Engineer: Which surface does this minibinder cover on its target, a DUF4276 family protein from the Terrabacteria group?

The target sequence is: MSPVRIYVEGGGDGRVGKSEVRKGFQEFFREFADVMPAVIPCGGRNQAYDDFRTALRKHPEAFVILLVDAEGPVLGDVSCRAYLKSREKWDLRDVDEDQVHLMVQAVEAWLIADPDAIAAFYGNGVNMNAIPTTRNPEDIPKDTLKSSLDNAGKHTQKRGYHEINHCPKILAAIRAAVVRERCAHCKALFDVLCRIVGIAKLPTAT

The 72-residue starting binder is: SDDEYENLSREEMENRARQLNVRIILLAANGLATPETIERLERKLREARRSKDLPDMRKQVAELRRMINALA

This is the structural model for those sequences.
């Protein structure tokens, strides 16, 4: 029984895509192997919200988390609940702020945060000049993140960035320690996970 | 923040209290607090949920949340 349940946007409406997203996040969370979160890919963001709401009732012994793409910039100190209230009209007042997290501006920000993993994934022919390495990944719009990945990989055997096929595999390969140093909302999620499961400190990236 | 619970209904405060109960369960399961501390947290949660005065319930749940966060 997992102490944490994460309802995540992703995987499309098909069983295979959801299975791949689950595997990708499980590898991304490998630092929690002894207390691995249950990752539930829900497809679209409205389904993730609905399943999260259901889980709050059906899993009273688990810490339940909603994790979705922001789909835009999260400016200043706006909380994830306030952001989603404004954007999606989701009323989350009865849910603790530690239960609501964003991939800012999309999960692809986490993918590009570890350029070494991108280079290894695409291999021979990769164009690493297409990957922004000096910008805050959370400032990069979703379409730009995707085109950066596509341009990096388009002359490789993988022929660019194919979200359904590649996102889960890259997610499995990136180092969460590197990602959370560059992506504040990833750091916030990991801080919550550590607090809930009783891990005092995770390794820093070097 | 302390004003996070301002204007929450009784039902909404009950949802908040249920999530704090989950956190107490996990503190106990992970050995992050003594049995004595867990019993104290459980008593405070019951007292908060029994309060007939909604502003008082909000204050008690806010205090409990701070206590739980300090243990993590």
């Amino acid at each position: 029984m997992s102490p944490v349940r994460i309802y995540v946007e992703g995987g499309g409406d098909g069983r295979v895509g959801k299975s791949e997203v689950r595997k990708g996040f499980q590898e991304f969370f490998r630092e929690f192997a002894d207390v691995m979160p249950a990752v539930i890919p829900c497809g679209g963001r409205n389904q993730a919200y609905d399943d999260f709401r259901t889980a709050l009732r059906k899993h009273p012994e688990a810490f339940v988390i909603l994790l979705v793409d922001a789909e835009g910039p999260v400016l200043g100190d706006v909380s994830c609940r306030a952001y989603l209230k404004s954007r999606e009209k989701w009323d989350l007042r009865d849910v603790d702020e530690d239960q609501v997290h964003l991939m800012v501006q999309a999960v692809e920000a986490w993918l590009i945060a570890d350029p070494d993993a991108i280079a290894a994934f695409y291999g021979n022919g990769v164009n690493m000049n297409a990957i922004p390495t000096t910008r805050n990944p959370e400032d990069i719009p979703k379409d730009t993140l995707k085109s950066s990945l596509d341009n990096a990989g388009k002359h490789t055997q993988k022929r660019g960035y194919h979200e359904i096929n590649h996102c889960p595999k890259i997610l499995a390969a990136i180092r969460a320690a590197v990602v959370r140093e560059r992506c504040a909302h990833c750091k916030a999620l990991f801080d919550v996970l550590c607090r809930i499961v009783g891990i005092a400190k995770l390794p820093t990236a070097t | 923040s302390d004003d996070e619970y301002e204007n929450l209904s009784r039902e909404e405060m009950e949802n908040r209290a249920r999530q704090l109960n989950v956190r107490i369960i996990l503190l106990a399961a992970n050995g992050l607090a003594t049995p004595e501390t867990i019993e104290r947290l459980e008593r405070k949660l019951r007292e908060a949920r029994r309060s007939k005065d909604l502003p008082d319930m909000r204050k008690q749940v806010a205090e409990l949340r701070r206590m739980i966060n300090a243990l993590a």

Analyst: Its first helix lies across the target's charged stretch from Arg93 to Gln99 and a largely hydrophobic patch around Phe63. Every structure and effect here is computed rather than measured, with outcomes drawn from a model's assessment of the interface.

Engineer: Round one is Asn69Arg. What happens?

Analyst: Asn69, in the binder's third helix, only grazes target Arg195. The substitution is predicted to be beneficial and gives us the current lead. Arg69 forms a salt bridge with target Asp98, which probably outweighs having Arg195's positive charge nearby.

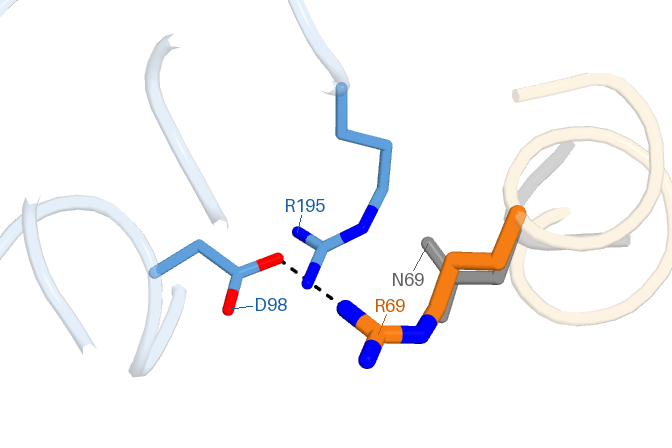
Asn69Arg is shown with the old side chain gray, the new one orange, and target Asp98 and Arg195 blue. These views use one predicted model apiece and draw its polar contacts as dashes; the description keeps to bonds found in a majority of the models.

Engineer: What about Arg16Asn?

Analyst: Arg16, in the first helix, hydrogen-bonds to the target's Arg93 backbone and rests against Asp94, Val95 and Asp96, near Arg81. Asparagine is predicted to be strongly deleterious. No reliable binding pose emerges, perhaps because this short side chain cannot span the loop.

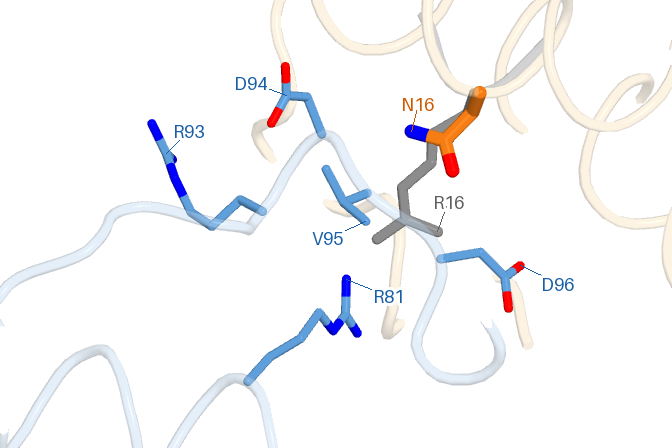
Arg16Asn is shown with target Arg81 and Arg93 through Asp96.

Engineer: And Arg16Lys?

Analyst: It replaces the same loop-contacting arginine and is also predicted to be strongly deleterious. The binder's placement becomes uncertain, suggesting that positive charge alone is insufficient here.

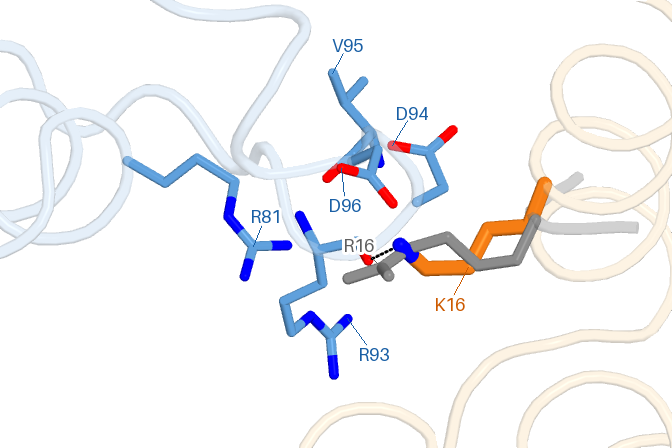
Arg16Lys is shown with target Arg81 and Arg93 through Asp96.

Engineer: How do Leu8Gln and Gln19Leu fare together?

Analyst: Leu8, in a binder loop, touches target Arg93. First-helix Gln19 hydrogen-bonds to the target backbone at Asp94 and Asp96 and contacts Val95 and Gln99. The prediction is strongly deleterious, without a dependable pose. Leucine's side chain cannot make those hydrogen bonds, but either substitution could be responsible.

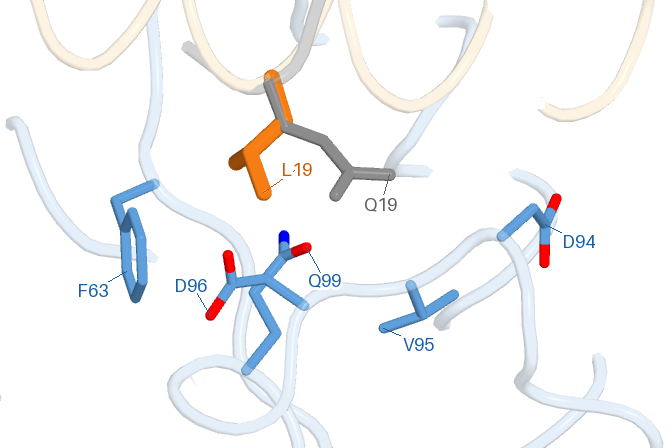
Gln19Leu appears with target Phe63, Asp94, Val95, Asp96 and Gln99.

Engineer: What does Val22Ile do?

Analyst: Val22, in the first helix, sits against target Pro60, Ala62 and Phe63. Isoleucine is predicted to be highly deleterious. The model cannot place the binder confidently, so crowding by the extra carbon is only an inference.

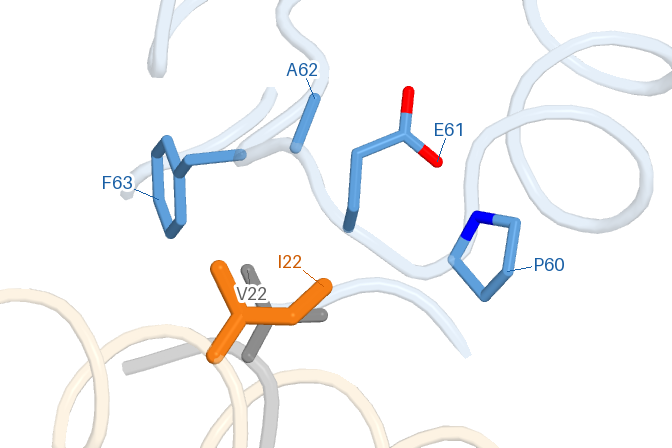
Val22Ile appears with target Pro60 through Phe63.

Engineer: Round six combines Glu12Gln and Val22Pro. What follows?

Analyst: Val22 has the contacts just described, while first-helix Glu12 salt-bridges target Arg93, touches Asp94 and lies near Asp91. The pair is predicted to be beneficial, and both join the current lead. Gln12 still touches target Asp94, and Pro22 meets Glu61, Ala62 and Phe63. Binder Asn21, Arg23 and Ile25 gain contacts with target Pro60, Asp96 and Glu61, respectively. Glutamine may ease repulsion between acids, and compact proline, though usually awkward in helices, may let this one settle differently. Their contributions cannot be separated.

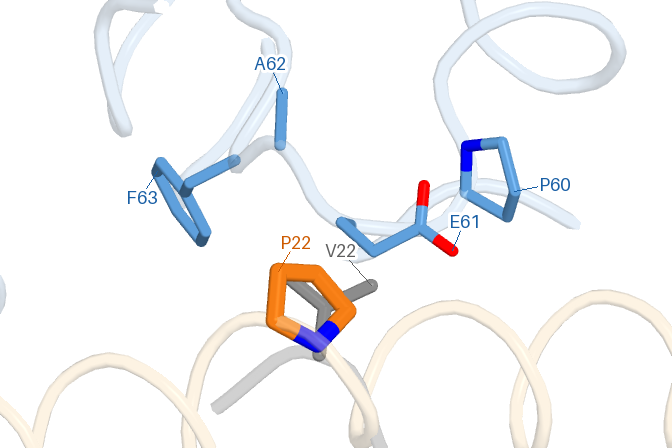
Val22Pro is drawn with target Pro60 through Phe63.

Engineer: What about Asn15Ser?

Analyst: Asn15, in the first helix, touches and hydrogen-bonds to target Asp94. Serine is predicted to be neutral and is not kept. It bonds to that residue's backbone, so one small polar group apparently stands in for another.

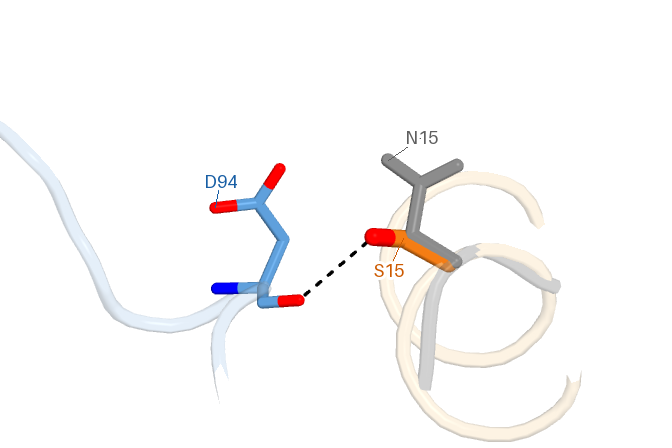
Asn15Ser is drawn with target Asp94.

Engineer: And Glu4Trp with Arg16Met?

Analyst: Glu4, in the binder's opening loop, salt-bridges target Arg81, while Arg16 contacts target Arg93 through Val95. Together they are predicted to be neutral, so the current lead stands. Trp4 lies against target Arg81 and Arg93 and bonds to the latter's backbone, while Met16 covers Asp94 through Asp96. Methionine may preserve packing that asparagine and lysine cannot, or tryptophan may compensate for losing arginine.

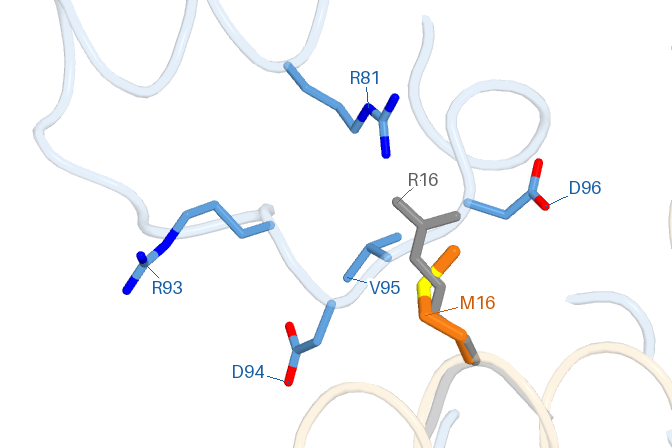
Arg16Met is shown with target Arg81 and Arg93 through Asp96.

Engineer: What comes of Arg50Ala?

Analyst: Arg50, in the binder's second helix, has no consistent target contact. The prediction is neutral, and arginine stays. Alanine makes no lasting contact either, which probably explains the result.

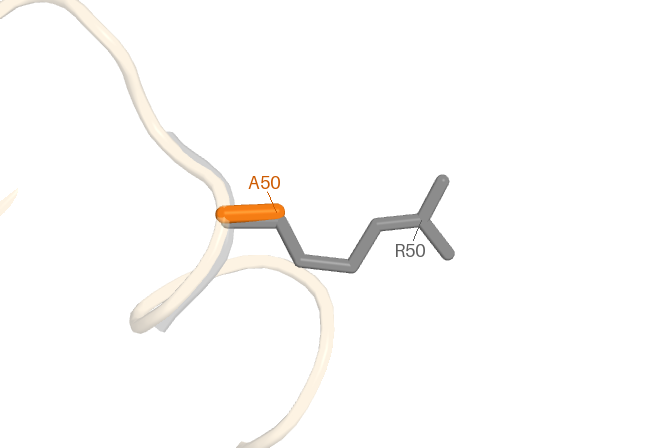
Arg50Ala is shown with no target residue near enough to draw.

Engineer: How about Pro22Lys with Leu26Phe?

Analyst: Pro22 meets target Glu61 through Phe63, and Leu26, a helical turn along, touches target Pro3 and Ile196. This round is predicted to be strongly deleterious. No trustworthy pose remains, and either larger side chain might overcrowd the patch.

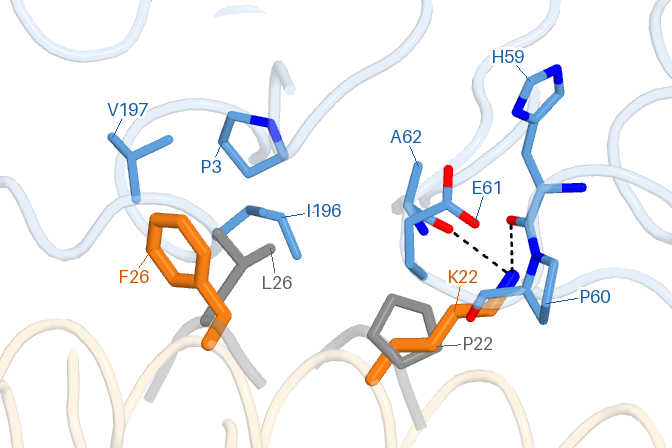
Pro22Lys and Leu26Phe appear with target Pro3, His59 through Ala62, Ile196 and Val197.

Engineer: And Pro22Asn, Arg65Gln and Arg69Asp together?

Analyst: Pro22 occupies that same patch. In the third helix, Arg65 salt-bridges target Asp96 and Asp98, and Arg69 pairs with Asp98. A strongly deleterious effect is predicted, with the binding arrangement unresolved. Removing two positive charges and adding an acid beside these aspartates plausibly hurts, though losing proline could too.

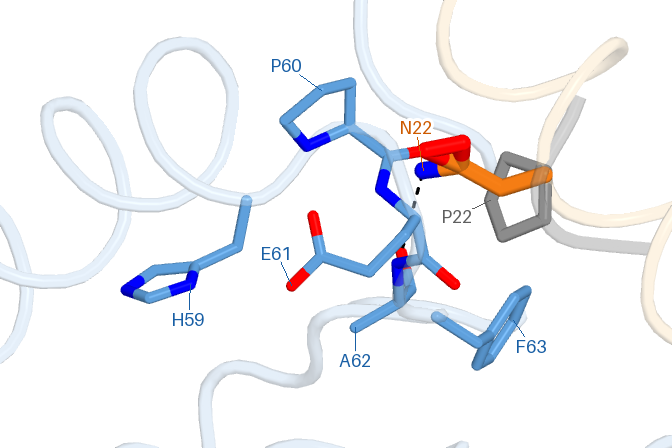
Pro22Asn appears with target His59 through Phe63.

Engineer: What does Asn21Lys do?

Analyst: Asn21, in the first helix, hydrogen-bonds to the target's Pro60 backbone. The substitution is predicted to be neutral and is not adopted in this round. Lysine merely brushes Pro60, suggesting the bond is dispensable.

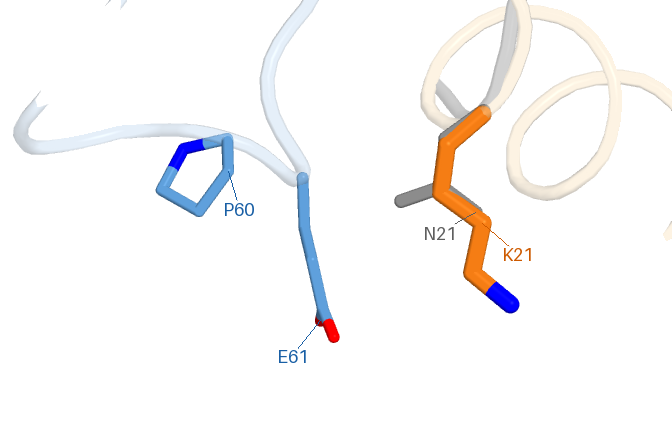
Asn21Lys is drawn with target Pro60 and Glu61.

Engineer: What about Asn15Asp with Asn21Gln?

Analyst: These asparagines bond to target Asp94 and Pro60, respectively. Replacing both is predicted to be strongly deleterious. Asp15 puts a negative charge against Asp94, and Gln21 has no stable contact. Since lysine is tolerated at position 21 and serine at 15, repulsion is the likelier cause, though it is not isolated.

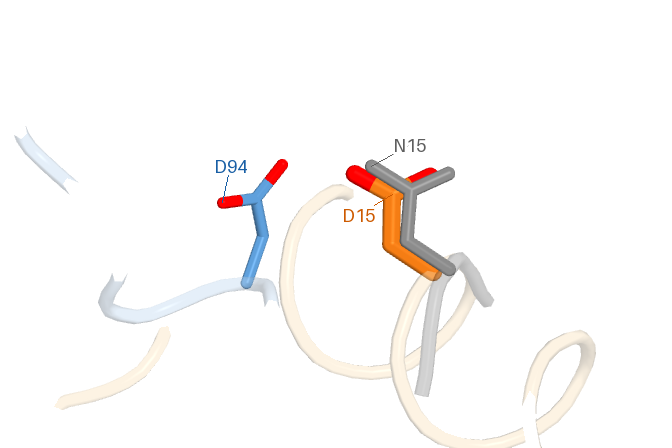
Asn15Asp is drawn with target Asp94.

Engineer: How do Asn7Asp, Asn21Lys and Leu32Thr fare?

Analyst: In the binder's loops, Asn7 has no regular partner and Leu32 skims target Gly198. Asn21 has its bond to target Pro60. The combination is predicted to be beneficial, and all three enter the current lead. Asp7 and Lys21 only graze target Arg93 and Pro60, respectively, and Thr32 has no persistent contact. Elsewhere, binder Arg23 gains packing against target Asp96 and a hydrogen bond to Gln99, binder Asn30 reaches Gly198, and binder Arg65 loses its Asp98 bridge. The substituted residues' own contacts do not explain the gain, which may be indirect.

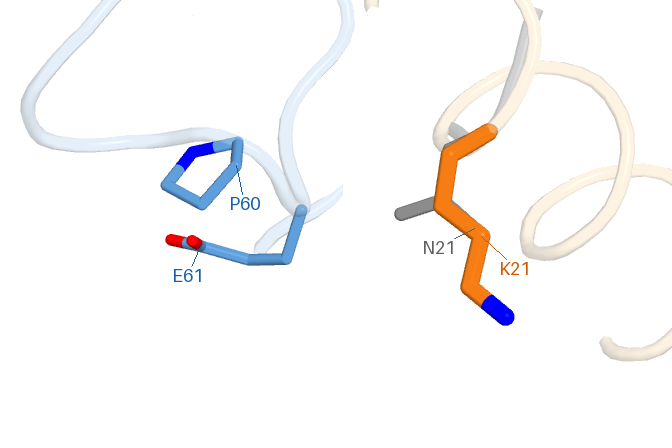
Asn21Lys is shown with target Pro60 and Glu61.

Engineer: And Arg23Gln with Arg65Met?

Analyst: First-helix Arg23 salt-bridges target Asp96 and Asp98, bonds to Gln99 and leans on Phe63. Binder Arg65 also pairs with Asp96. This round is predicted to be highly deleterious. Gln23 touches target Phe63 and Ile196 and bonds to Arg195, while Met65 scarcely reaches Asp96. Binder Arg69 picks up an Asp96 bridge, apparently too little to replace the lost charge pairing.

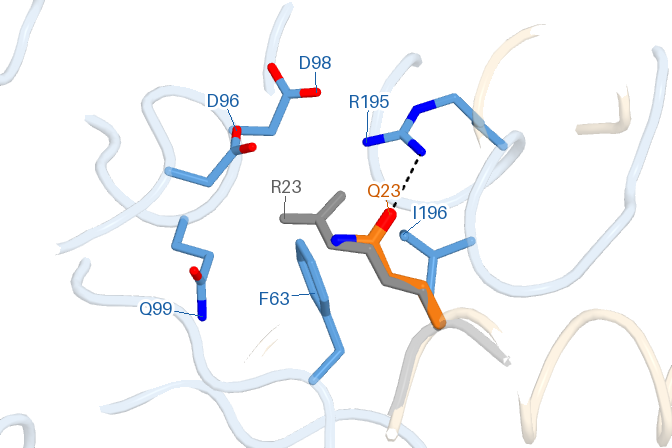
Arg23Gln appears with target Phe63, Asp96, Asp98, Gln99, Arg195 and Ile196.

Engineer: Which design is best overall?

Analyst: The one from round fourteen, carrying Asn7Asp, Glu12Gln, Asn21Lys, Val22Pro, Leu32Thr and Asn69Arg. It is predicted to be far better than the start, with a confidently modelled interface.

Its sequence is: SDDEYEDLSREQMENRARQLKPRIILLAANGTATPETIERLERKLREARRSKDLPDMRKQVAELRRMIRALA

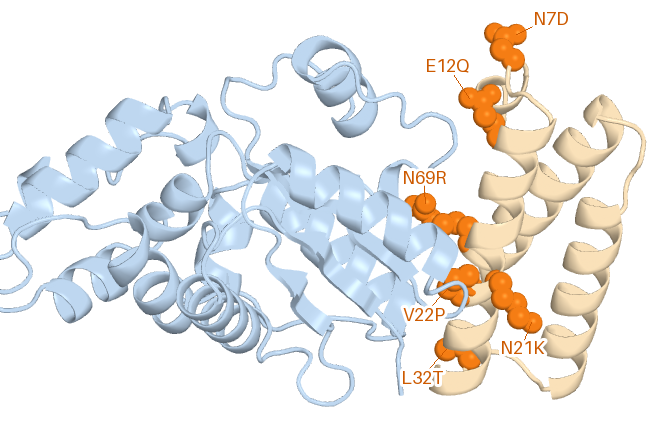
The final complex shows the target in pale blue and the binder in pale orange, with side chains that differ from the start as orange spheres.

Engineer: So what does this target want from a binder?

Analyst: The predictions favor arginines at binder positions 23, 65 and 69, around target Asp96 and Asp98, although only Arg69's benefit is isolated. Along the target loop around Asp94, they favor a small, uncharged hydrogen-bonding residue at 15, probably glutamine at 19, and arginine at 16, where methionine is tolerated alongside Trp4. The hydrophobic patch appears to suit compact proline or valine at 22, with leucine at 26.

They argue against asparagine or lysine at 16 and isoleucine at 22. With less certainty, because those substitutions come in combinations, they also discourage extra bulk on the hydrophobic patch, acids facing the target's aspartates, and removal of the arginines that pair with them.